# A minibinder for a DUF5611 domain

An isoleucine on a helix of this archaeal DUF5611 domain-containing protein sits at the center of the binding site, with alanines and a methionine nearby and polar residues around them. All structures and changes in binding described here are computed, not measured.

Target sequence: MQQYDIKRGLQENLEKEKLKATAQNVFGKADEKDGKLVISFGALKELKVWSEGKKLCVDTTMDTSVGNDIAAQTIKAYNTFLERVTGLTSKERGKKAQKAAKEGKL

Starting binder: SEEKEKKFKELIREVEENFDESKRKEIEEELYEFYFKKLLKAKNSEEIEKELAKLIIKLEKIISEKSKKGAFYKIVLYLMQLVNL

The predicted pose of the binder on its target:
Amino acid sequence: MQQYDIKRGLQENLEKEKLKATAQNVFGKADEKDGKLVISFGALKELKVWSEGKKLCVDTTMDTSVGNDIAAQTIKAYNTFLERVTGLTSKERGKKAQKAAKEGKL
Amino acid sequence: SEEKEKKFKELIREVEENFDESKRKEIEEELYEFYFKKLLKAKNSEEIEKELAKLIIKLEKIISEKSKKGAFYKIVLYLMQLVNL
């Protein structure tokens, strides 16, 4: 399970109906099970998505045997989804982590 | 776990099959440090997410060739798998 912070002012993106709409827009299809969204897309055999507190939670089951094109499509869609929900790109999250480590905060 | 170790070995093989000796060594050093010093020792998922984000930025810089972007995305798939095993 991975957790992601939401950019200030975007917490409404974690509301159930809005989160489902975003998942459907990015992945084409999203089912519900036990209060979580369940998605299958590209190399994602299963992507579970929900919120806890003010964070986005995801749980992924991957098929790493896929070809490079499917791998690229999967990662791009996954990053698009995270960006739309959190308001942060993967690059922005990585840069914030590198800055914190450099300043001795990690 | 046995499954986590198996998948890490598969990731290393993917790197060895797609990169020349110089790049391969540089990528493998980052992957071994991440696996043994960060992933296996992490206390919580927030720590792992931060370390993964840092690793992806480093790997993107190392794997700058356009022709190698497919291999980069495969490495990211393996890393996403590893952090959830």
């Amino acid at each position: 399970m991975q957790q992601y912070d939401i950019k200030r002012g975007l917490q409404e993106n974690l509301e159930k109906e809005k989160l489902k709409a975003t998942a459907q827009n990015v992945f084409g299809k999203a089912d519900e099970k036990d209060g979580k969204l369940v998605i299958s897309f590209g190399a994602l055999k299963e992507l579970k998505v929900w919120s806890e507190g003010k964070k986005l939670c995801v749980d992924t089951t991957m098929d790493t045997s896929v070809g490079n094109d499917i791998a690229a499509q999967t990662i791009k869609a996954y990053n698009t989804f995270l960006e739309r929900v959190t308001g942060l790109t993967s690059k922005e999250r990585g840069k914030k982590a590198q800055k914190a480590a450099k300043e001795g905060k990690l | 776990s046995e499954e986590k170790e198996k998948k890490f070995k598969e990731l290393i093989r993917e790197v060895e099959e797609n990169f020349d000796e110089s790049k391969r060594k540089e990528i493998e050093e980052e992957l071994y440090e991440f696996y043994f010093k960060k992933l296996l020792k992490a206390k919580n998922s927030e720590e792992i997410e931060k370390e993964l984000a840092k690793l992806i930025i480093k790997l993107e810089k190392i794997i700058s060739e356009k022709s190698k972007k497919g291999a980069f995305y495969k490495i990211v798939l393996y890393l996403m798998q590893l952090v959830n095993l």

The 85-residue binder lays helix 4 across target Ile75 and Met62, while helix 3 runs near the target's N-terminus and Arg93. Each mutant is compared with its parent, the best design so far. Substitutions are always in the binder.

## Ala53Glu and Tyr78Met

Ala53 in helix 3 grazes target Arg93 and Gly94, and binder Tyr78 in helix 4 rests on target Thr64. Following these substitutions, the binder is predicted to bind less tightly, and the parent stays. Glu53 pairs with target Arg93 and Met78 keeps the Thr64 contact, but binder Ile57 loses target Gln98. Binder Glu49 already pairs with Arg93, so a second acid may crowd it.

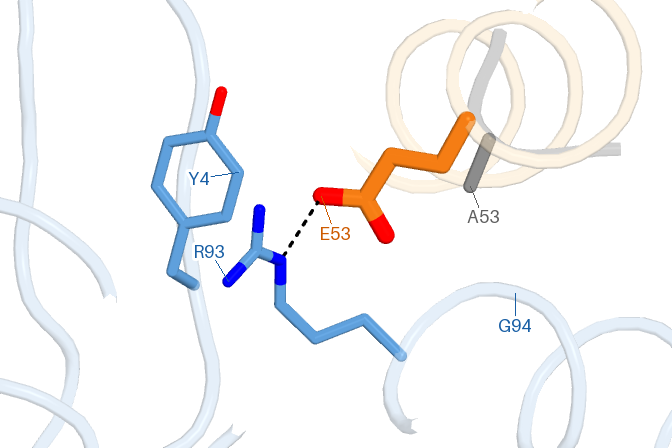
Ala53Glu with target Tyr4, Arg93 and Gly94, showing the old side chain in gray, the new in orange and target residues in blue. Here and below, any dashes link polar atoms that lie close in one sampled model; the description keeps to bonds found in a majority of the models.

## Tyr73Val and Asn84Val

In helix 4, Tyr73 covers target Ala71, Ala72, Ile75 and Lys76, while Asn84 hydrogen-bonds to target Thr60 and the Met1 backbone. The pair seems to diminish predicted affinity greatly and is dropped. No reliable complex emerges. Valine has neither the ring's breadth nor the amide's hydrogen bonds, and either loss could be responsible.

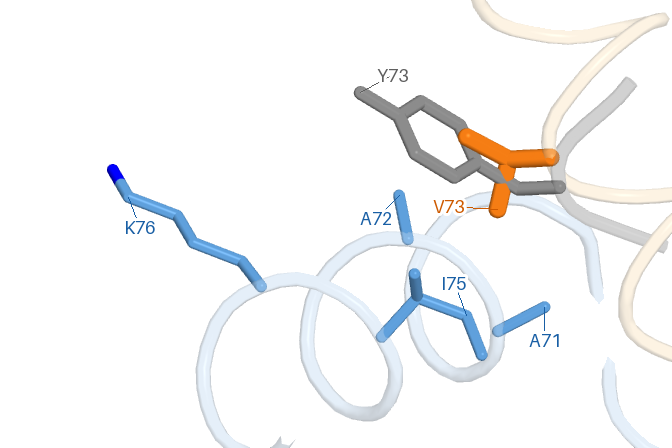
Tyr73Val with target Ala71, Ala72, Ile75 and Lys76.

## Ser45Gln and Tyr73Asp

Ser45 in helix 3 brushes target Met1, Gln2 and Gln3, and Tyr73 lies along the Ile75 helix. After these substitutions, the modelled binder likely binds far more loosely, so the parent stays. Its placement is uncertain. A short, charged aspartate probably suits this largely nonpolar patch poorly, though Gln45 may contribute.

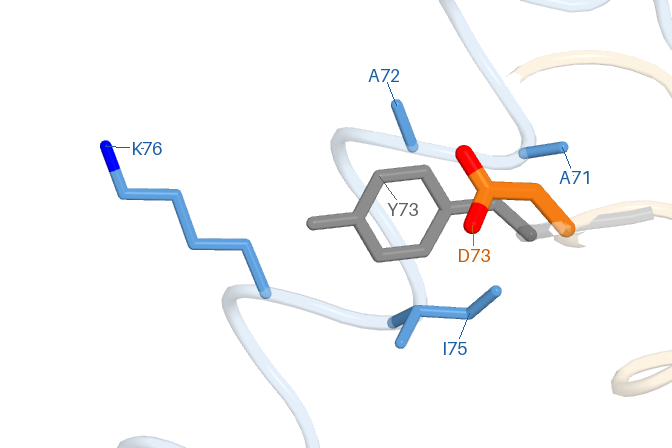
Tyr73Asp with target Ala71, Ala72, Ile75 and Lys76.

## Asn18Gln and Glu49His

Asn18 in helix 1 has no lasting target contact. Glu49 in helix 3 lies against target Tyr4 and pairs with Arg93. This mutant is predicted to bind more tightly and becomes the parent.

The longer Gln18 hydrogen-bonds to target Asn68, and His49 rests on target Gln2. Binder Ser45 gains a hydrogen bond to the target Met1 backbone as binder Asn84 loses its own. Binder Lys50 meets target Ala97, while Ile57 leaves target Gln98. Either substitution could drive the gain.

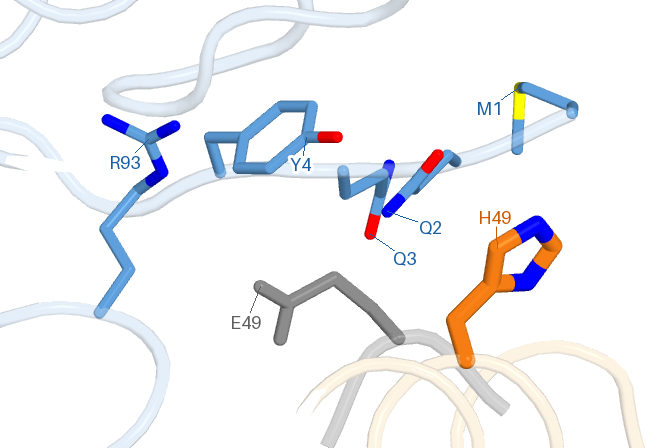
Glu49His with target Met1, Gln2, Gln3, Tyr4 and Arg93.

## Gln18Lys and Leu77Ala

Gln18 bonds to target Asn68, and Leu77 in helix 4 nestles among target Ala43, Met62, Ala71 and Ile75. The pair seems to diminish predicted affinity sharply and is discarded. The model cannot place the binder reliably. Alanine probably leaves this hydrophobic hollow underfilled, although Lys18 may also cost something.

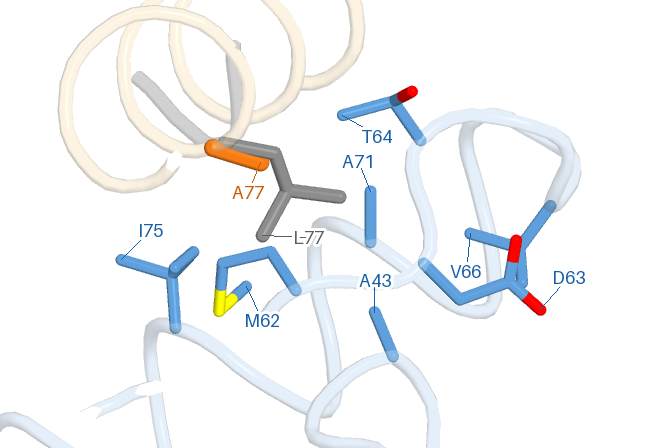
Leu77Ala with target Ala43, Met62, Asp63, Thr64, Val66, Ala71 and Ile75.

## Ala53Glu and Lys69Glu

Ala53 just reaches target Gly94, and Lys69 in helix 4 has no stable partner on the target. After these substitutions, the modelled binder likely binds tighter, and both are carried forward.

Glu53 forms a salt bridge with target Arg93, and Glu69 with target Lys76. With Glu49 gone, Glu53 may now have the arginine to itself. Alternatively, the gain may come from replacing a positive charge near Lys76 with a negative one.

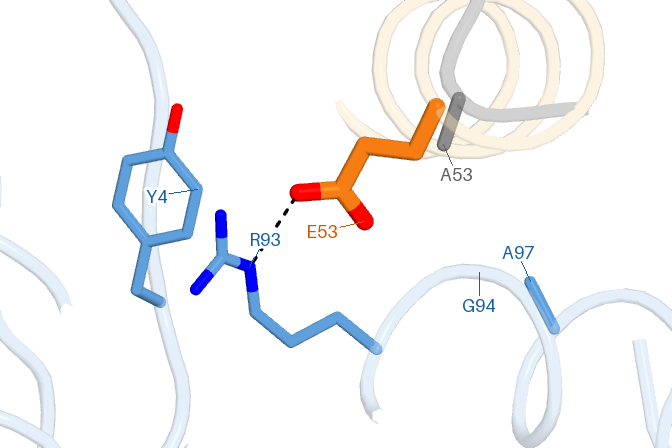
Ala53Glu with target Tyr4, Arg93, Gly94 and Ala97.

## Tyr78Gln and Gln81Asn

Binder Tyr78 and Gln81, both in helix 4, touch target Thr64, and Gln81 hydrogen-bonds to the target Met62 backbone. The mutant is expected to bind about as tightly as the parent, which stays. Gln78 still meets Thr64, and Asn81 lies against Met62 and Thr64 without the hydrogen bond. Neither the ring nor that bond appears essential.

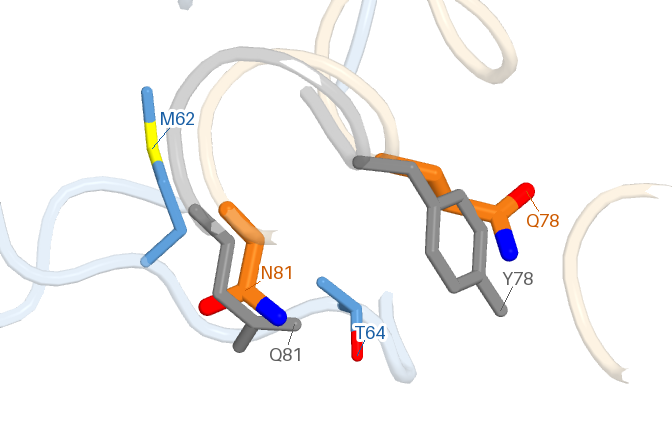
Gln81Asn and Tyr78Gln with target Met62 and Thr64.

## Ile57Val and Tyr73Phe

Ile57 in helix 3 now leans on target Lys91, and Tyr73 covers the Ile75 helix. The pair seems to leave predicted affinity intact and is not adopted. Val57 scarcely reaches Lys91, Phe73 keeps the tyrosine's contacts, and binder Gln81 gains a hydrogen bond to target Thr64. At 73, the ring apparently matters more than the hydroxyl.

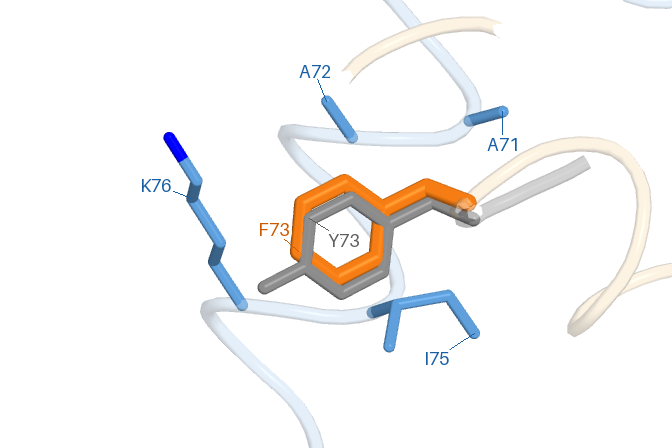
Tyr73Phe with target Ala71, Ala72, Ile75 and Lys76.

## Gln18Arg and Tyr73Met

Gln18 bonds to target Asn68, and Tyr73 spans target Ala71 to Lys76. After these substitutions, the modelled binder likely binds much more loosely, and the parent stays. Arg18 finds no lasting partner, while Met73 touches only target Ala72 and Ile75. A slender chain may cover this surface less well than a flat ring, though a cost from Arg18 cannot be excluded.

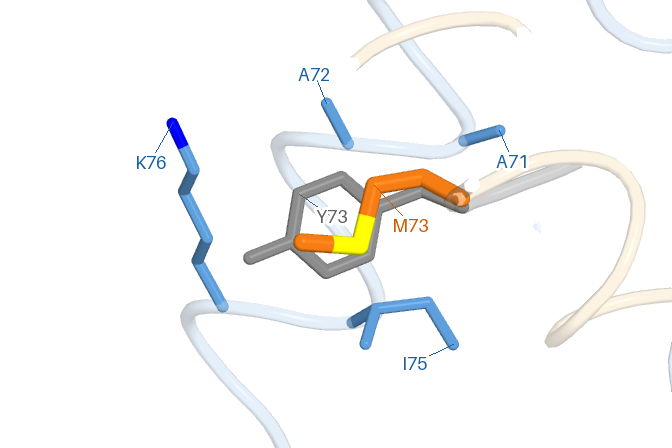
Tyr73Met with target Ala71, Ala72, Ile75 and Lys76.

## Lys50Pro and Ile57Thr

In helix 3, Lys50 rests on target Ala97 and Ile57 on target Lys91. Following these substitutions, the binder is predicted to bind about as tightly as the parent, which is retained. Both contacts disappear, as does the bridge from binder Glu53 to target Arg93. Proline usually disturbs a helix, so this stretch probably contributes little.

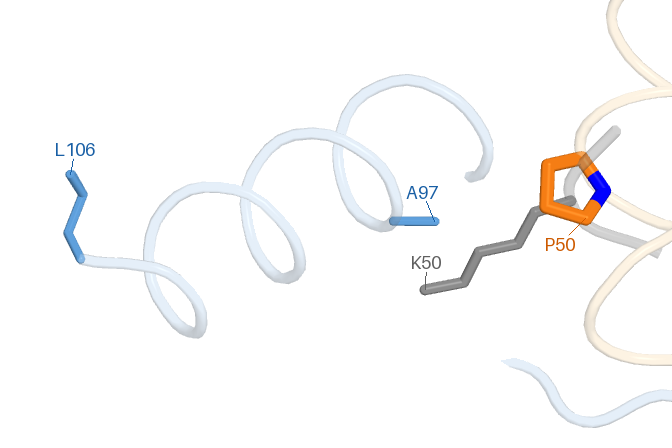
Lys50Pro with target Ala97 and Leu106.

## Glu69Leu and Ala71Gln

Glu69 pairs with target Lys76, and binder Ala71 in helix 4 grazes target Asn68. The substitutions seem to diminish predicted affinity and are dropped. Leu69 makes no steady contact, Gln71 only brushes Asn68, and binder Gln18 loses its bond to that residue. The missing salt bridge is a plausible cause.

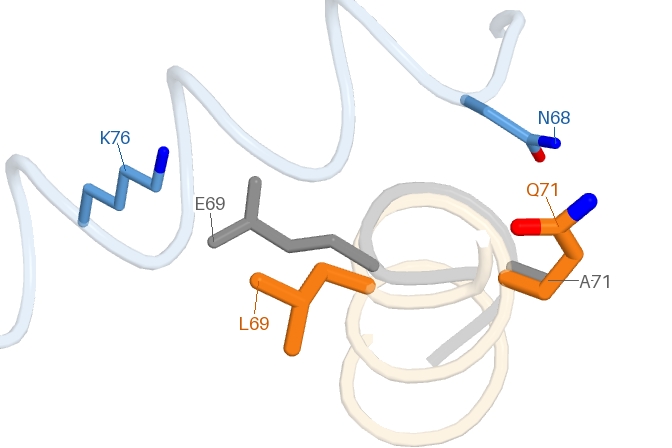
Glu69Leu and Ala71Gln with target Asn68 and Lys76.

## Leu77Val and Tyr78Met

Leu77 occupies the hollow between target Ala43, Met62, Ala71 and Ile75, and binder Tyr78 lies on target Thr64. After these substitutions, the modelled binder likely binds tighter and becomes the parent.

Val77 keeps the leucine's contacts and adds Thr64, which Met78 also touches. Binder Met80 now reaches target Thr60. Valine may let helix 4 settle closer while still filling the hollow.

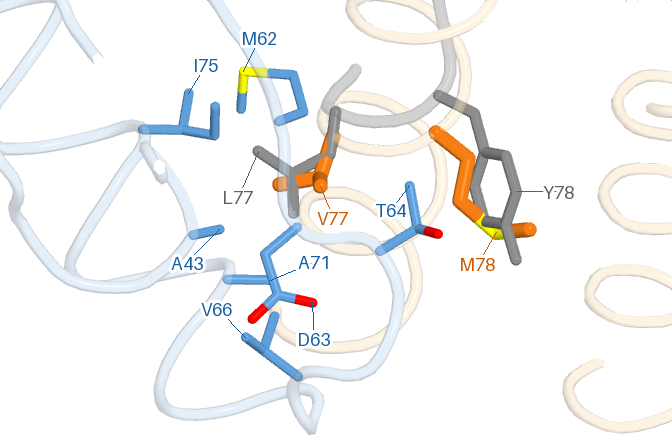
Leu77Val and Tyr78Met with target Ala43, Met62, Asp63, Thr64, Val66, Ala71 and Ile75.

## Glu14Gly and Lys74Glu

Glu14 in helix 1 brushes target Asn68. Lys74 in helix 4 hydrogen-bonds to the target Val66 backbone and lies against target Ala71. This mutant is predicted to bind far less tightly, so the parent stays. No dependable pose emerges. Glutamate cannot donate a hydrogen bond to a backbone carbonyl, and glycine may destabilize helix 1.

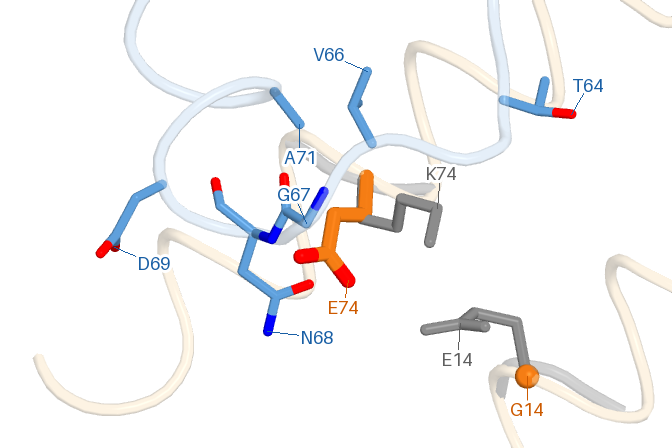
Lys74Glu and Glu14Gly, laid onto the parent's pose, with target Thr64, Val66, Gly67, Asn68, Asp69 and Ala71.

## Ser22Lys and Ser45Glu

Ser22 in helix 2 has no regular target contact, while Ser45 bonds to the target Met1 backbone. The pair seems to leave predicted affinity intact and is not kept. Lys22 also lacks a partner, and Glu45 preserves the bond, so 45 apparently accepts polar residues of different sizes.

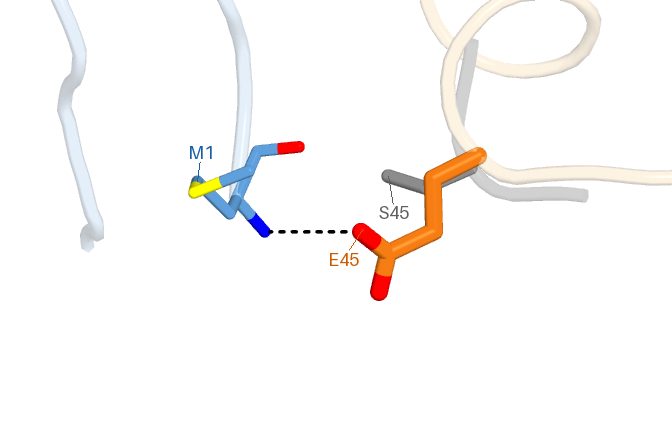
Ser45Glu with target Met1.

## Asn44Ser and Ile57Ser

Neither Asn44, in a loop, nor Ile57 steadily touches the target in this parent. After these substitutions, the modelled binder likely binds as before, and the parent stays. Neither serine gains a contact, consistent with both lying outside the interface.

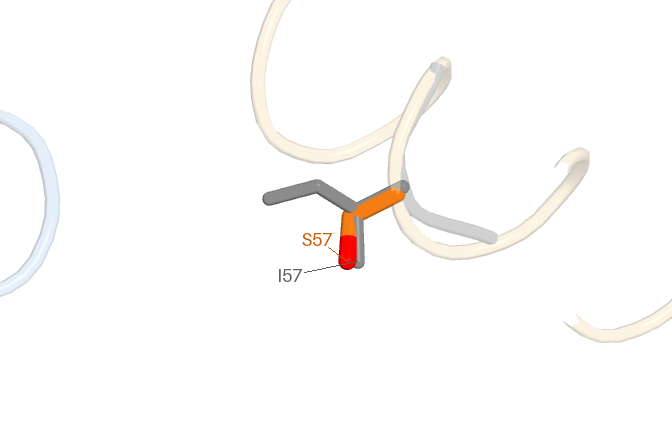
Ile57Ser, with no target residue close enough to draw.

## Ile12Leu and Met78Tyr

Ile12 in helix 1 makes no lasting target contact, and Met78 rests on target Thr64. The mutant is expected to bind about as tightly as the parent and is not adopted. Leu12 stays off the interface, and the restored tyrosine touches Thr64. This points to Val77 as the source of the gain from Leu77Val and Tyr78Met.

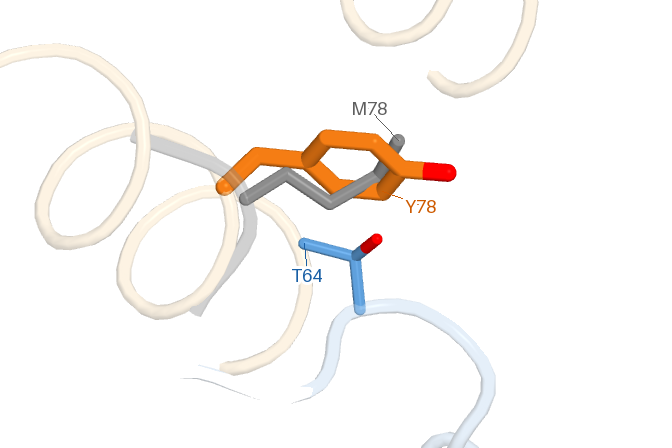
Met78Tyr with target Thr64.

## Gln18Ser and Ala71Glu

Gln18 hydrogen-bonds to target Asn68, which binder Ala71 grazes. The pair seems to leave predicted affinity intact, and the parent stays. Ser18 loses the bond, and Glu71 only skims Asn68. That bond therefore looks dispensable, making the lost salt bridge a likelier explanation for the Glu69Leu mutant.

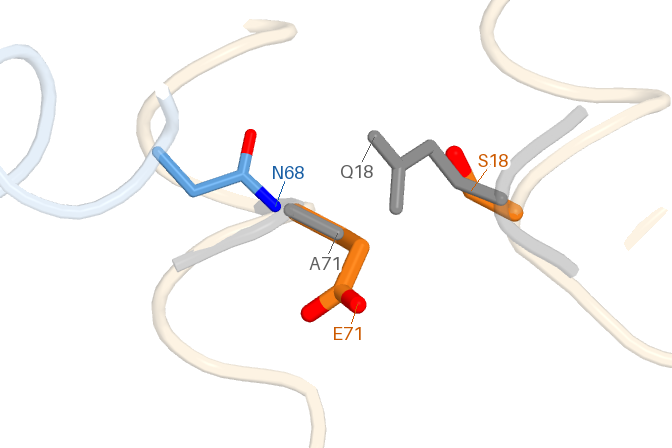
Ala71Glu and Gln18Ser with target Asn68.

## Glu14Gly and Tyr73Leu

Glu14 lightly touches target Asn68, and Tyr73 covers the Ile75 helix. After these substitutions, the modelled binder likely binds far more loosely, and both are discarded. Its position is unreliable. Leucine may be a poor stand-in for a flat ring, but Gly14 also appeared in an earlier mutant that fared badly.

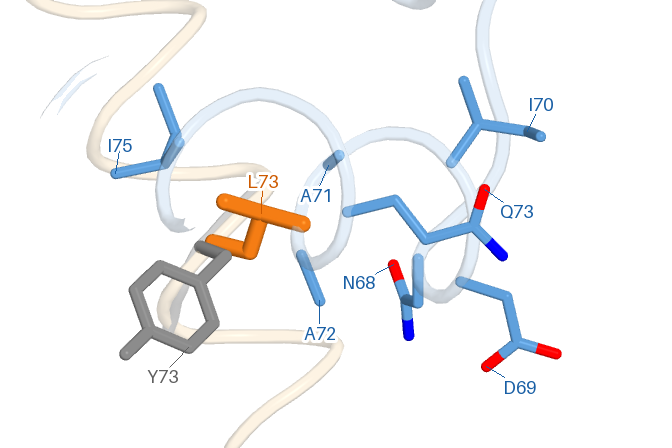
Tyr73Leu, laid onto the parent's pose, with target Asn68, Asp69, Ile70, Ala71, Ala72, Gln73 and Ile75.

## Glu69Tyr and Lys74Arg

Glu69 pairs with target Lys76, while Lys74 bonds to the target Val66 backbone and touches target Ala71. This mutant is predicted to bind less tightly, so the parent stays. Tyr69 has no steady contact. Arg74 bonds to the backbones of target Thr64 and Val66, and trades Ala71 for Gly67 and Asn68. The lost salt bridge is again the simplest explanation, though Arg74 is not tested alone.

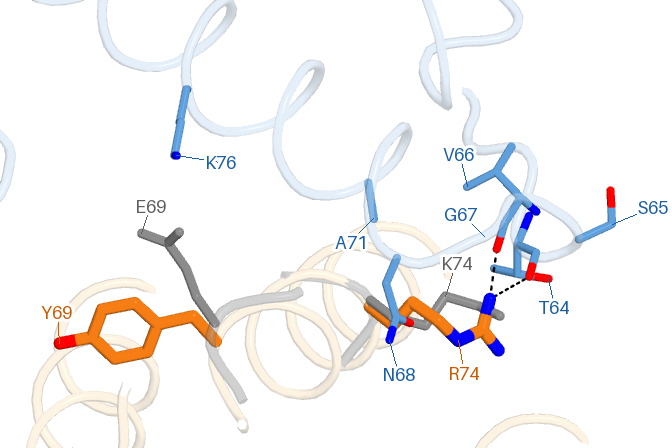
Lys74Arg and Glu69Tyr with target Thr64, Ser65, Val66, Gly67, Asn68, Ala71 and Lys76.

## The resulting design

The best design carries Asn18Gln, Glu49His, Ala53Glu, Lys69Glu, Leu77Val and Tyr78Met. It is predicted to bind far better than the starting binder, with a confidently modelled interface.

Final sequence: SEEKEKKFKELIREVEEQFDESKRKEIEEELYEFYFKKLLKAKNSEEIHKELEKLIIKLEKIISEKSKEGAFYKIVVMLMQLVNL

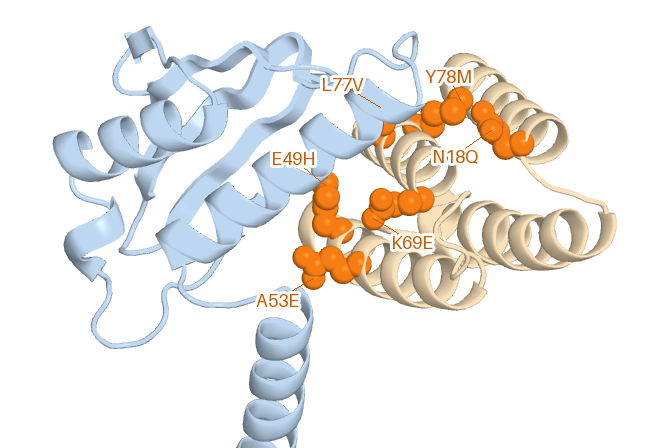
The final complex, with the target pale blue, the binder pale orange and side chains that differ from the start as orange spheres.

## What this target wants

The predictions favor an interface carried by binder helix 4. They prefer tyrosine or phenylalanine at 73, over the target's Ile75 helix, and valine at 77, between target Ala43, Met62 and Ile75. They also favor glutamate at 69, facing target Lys76, and a hydrogen-bond donor such as lysine at 74, facing the target Val66 backbone. Binder Val76, Met80 and Asn84 complete this face, though their individual importance is untested.

Binder positions 45, 57, 78 and 81 appear tolerant. His49 and Glu53 both arrive with predicted gains, but the Glu53 bridge to target Arg93 seems expendable.

The predictions argue against nonaromatic residues at 73, alanine at 77, an acid at 74 and losing the acid at 69. Glycine at 14 and positive charges at 18 are also suspect. Each of these was tried alongside another substitution, so the case is strongest where the pattern repeats, at 73 and 69.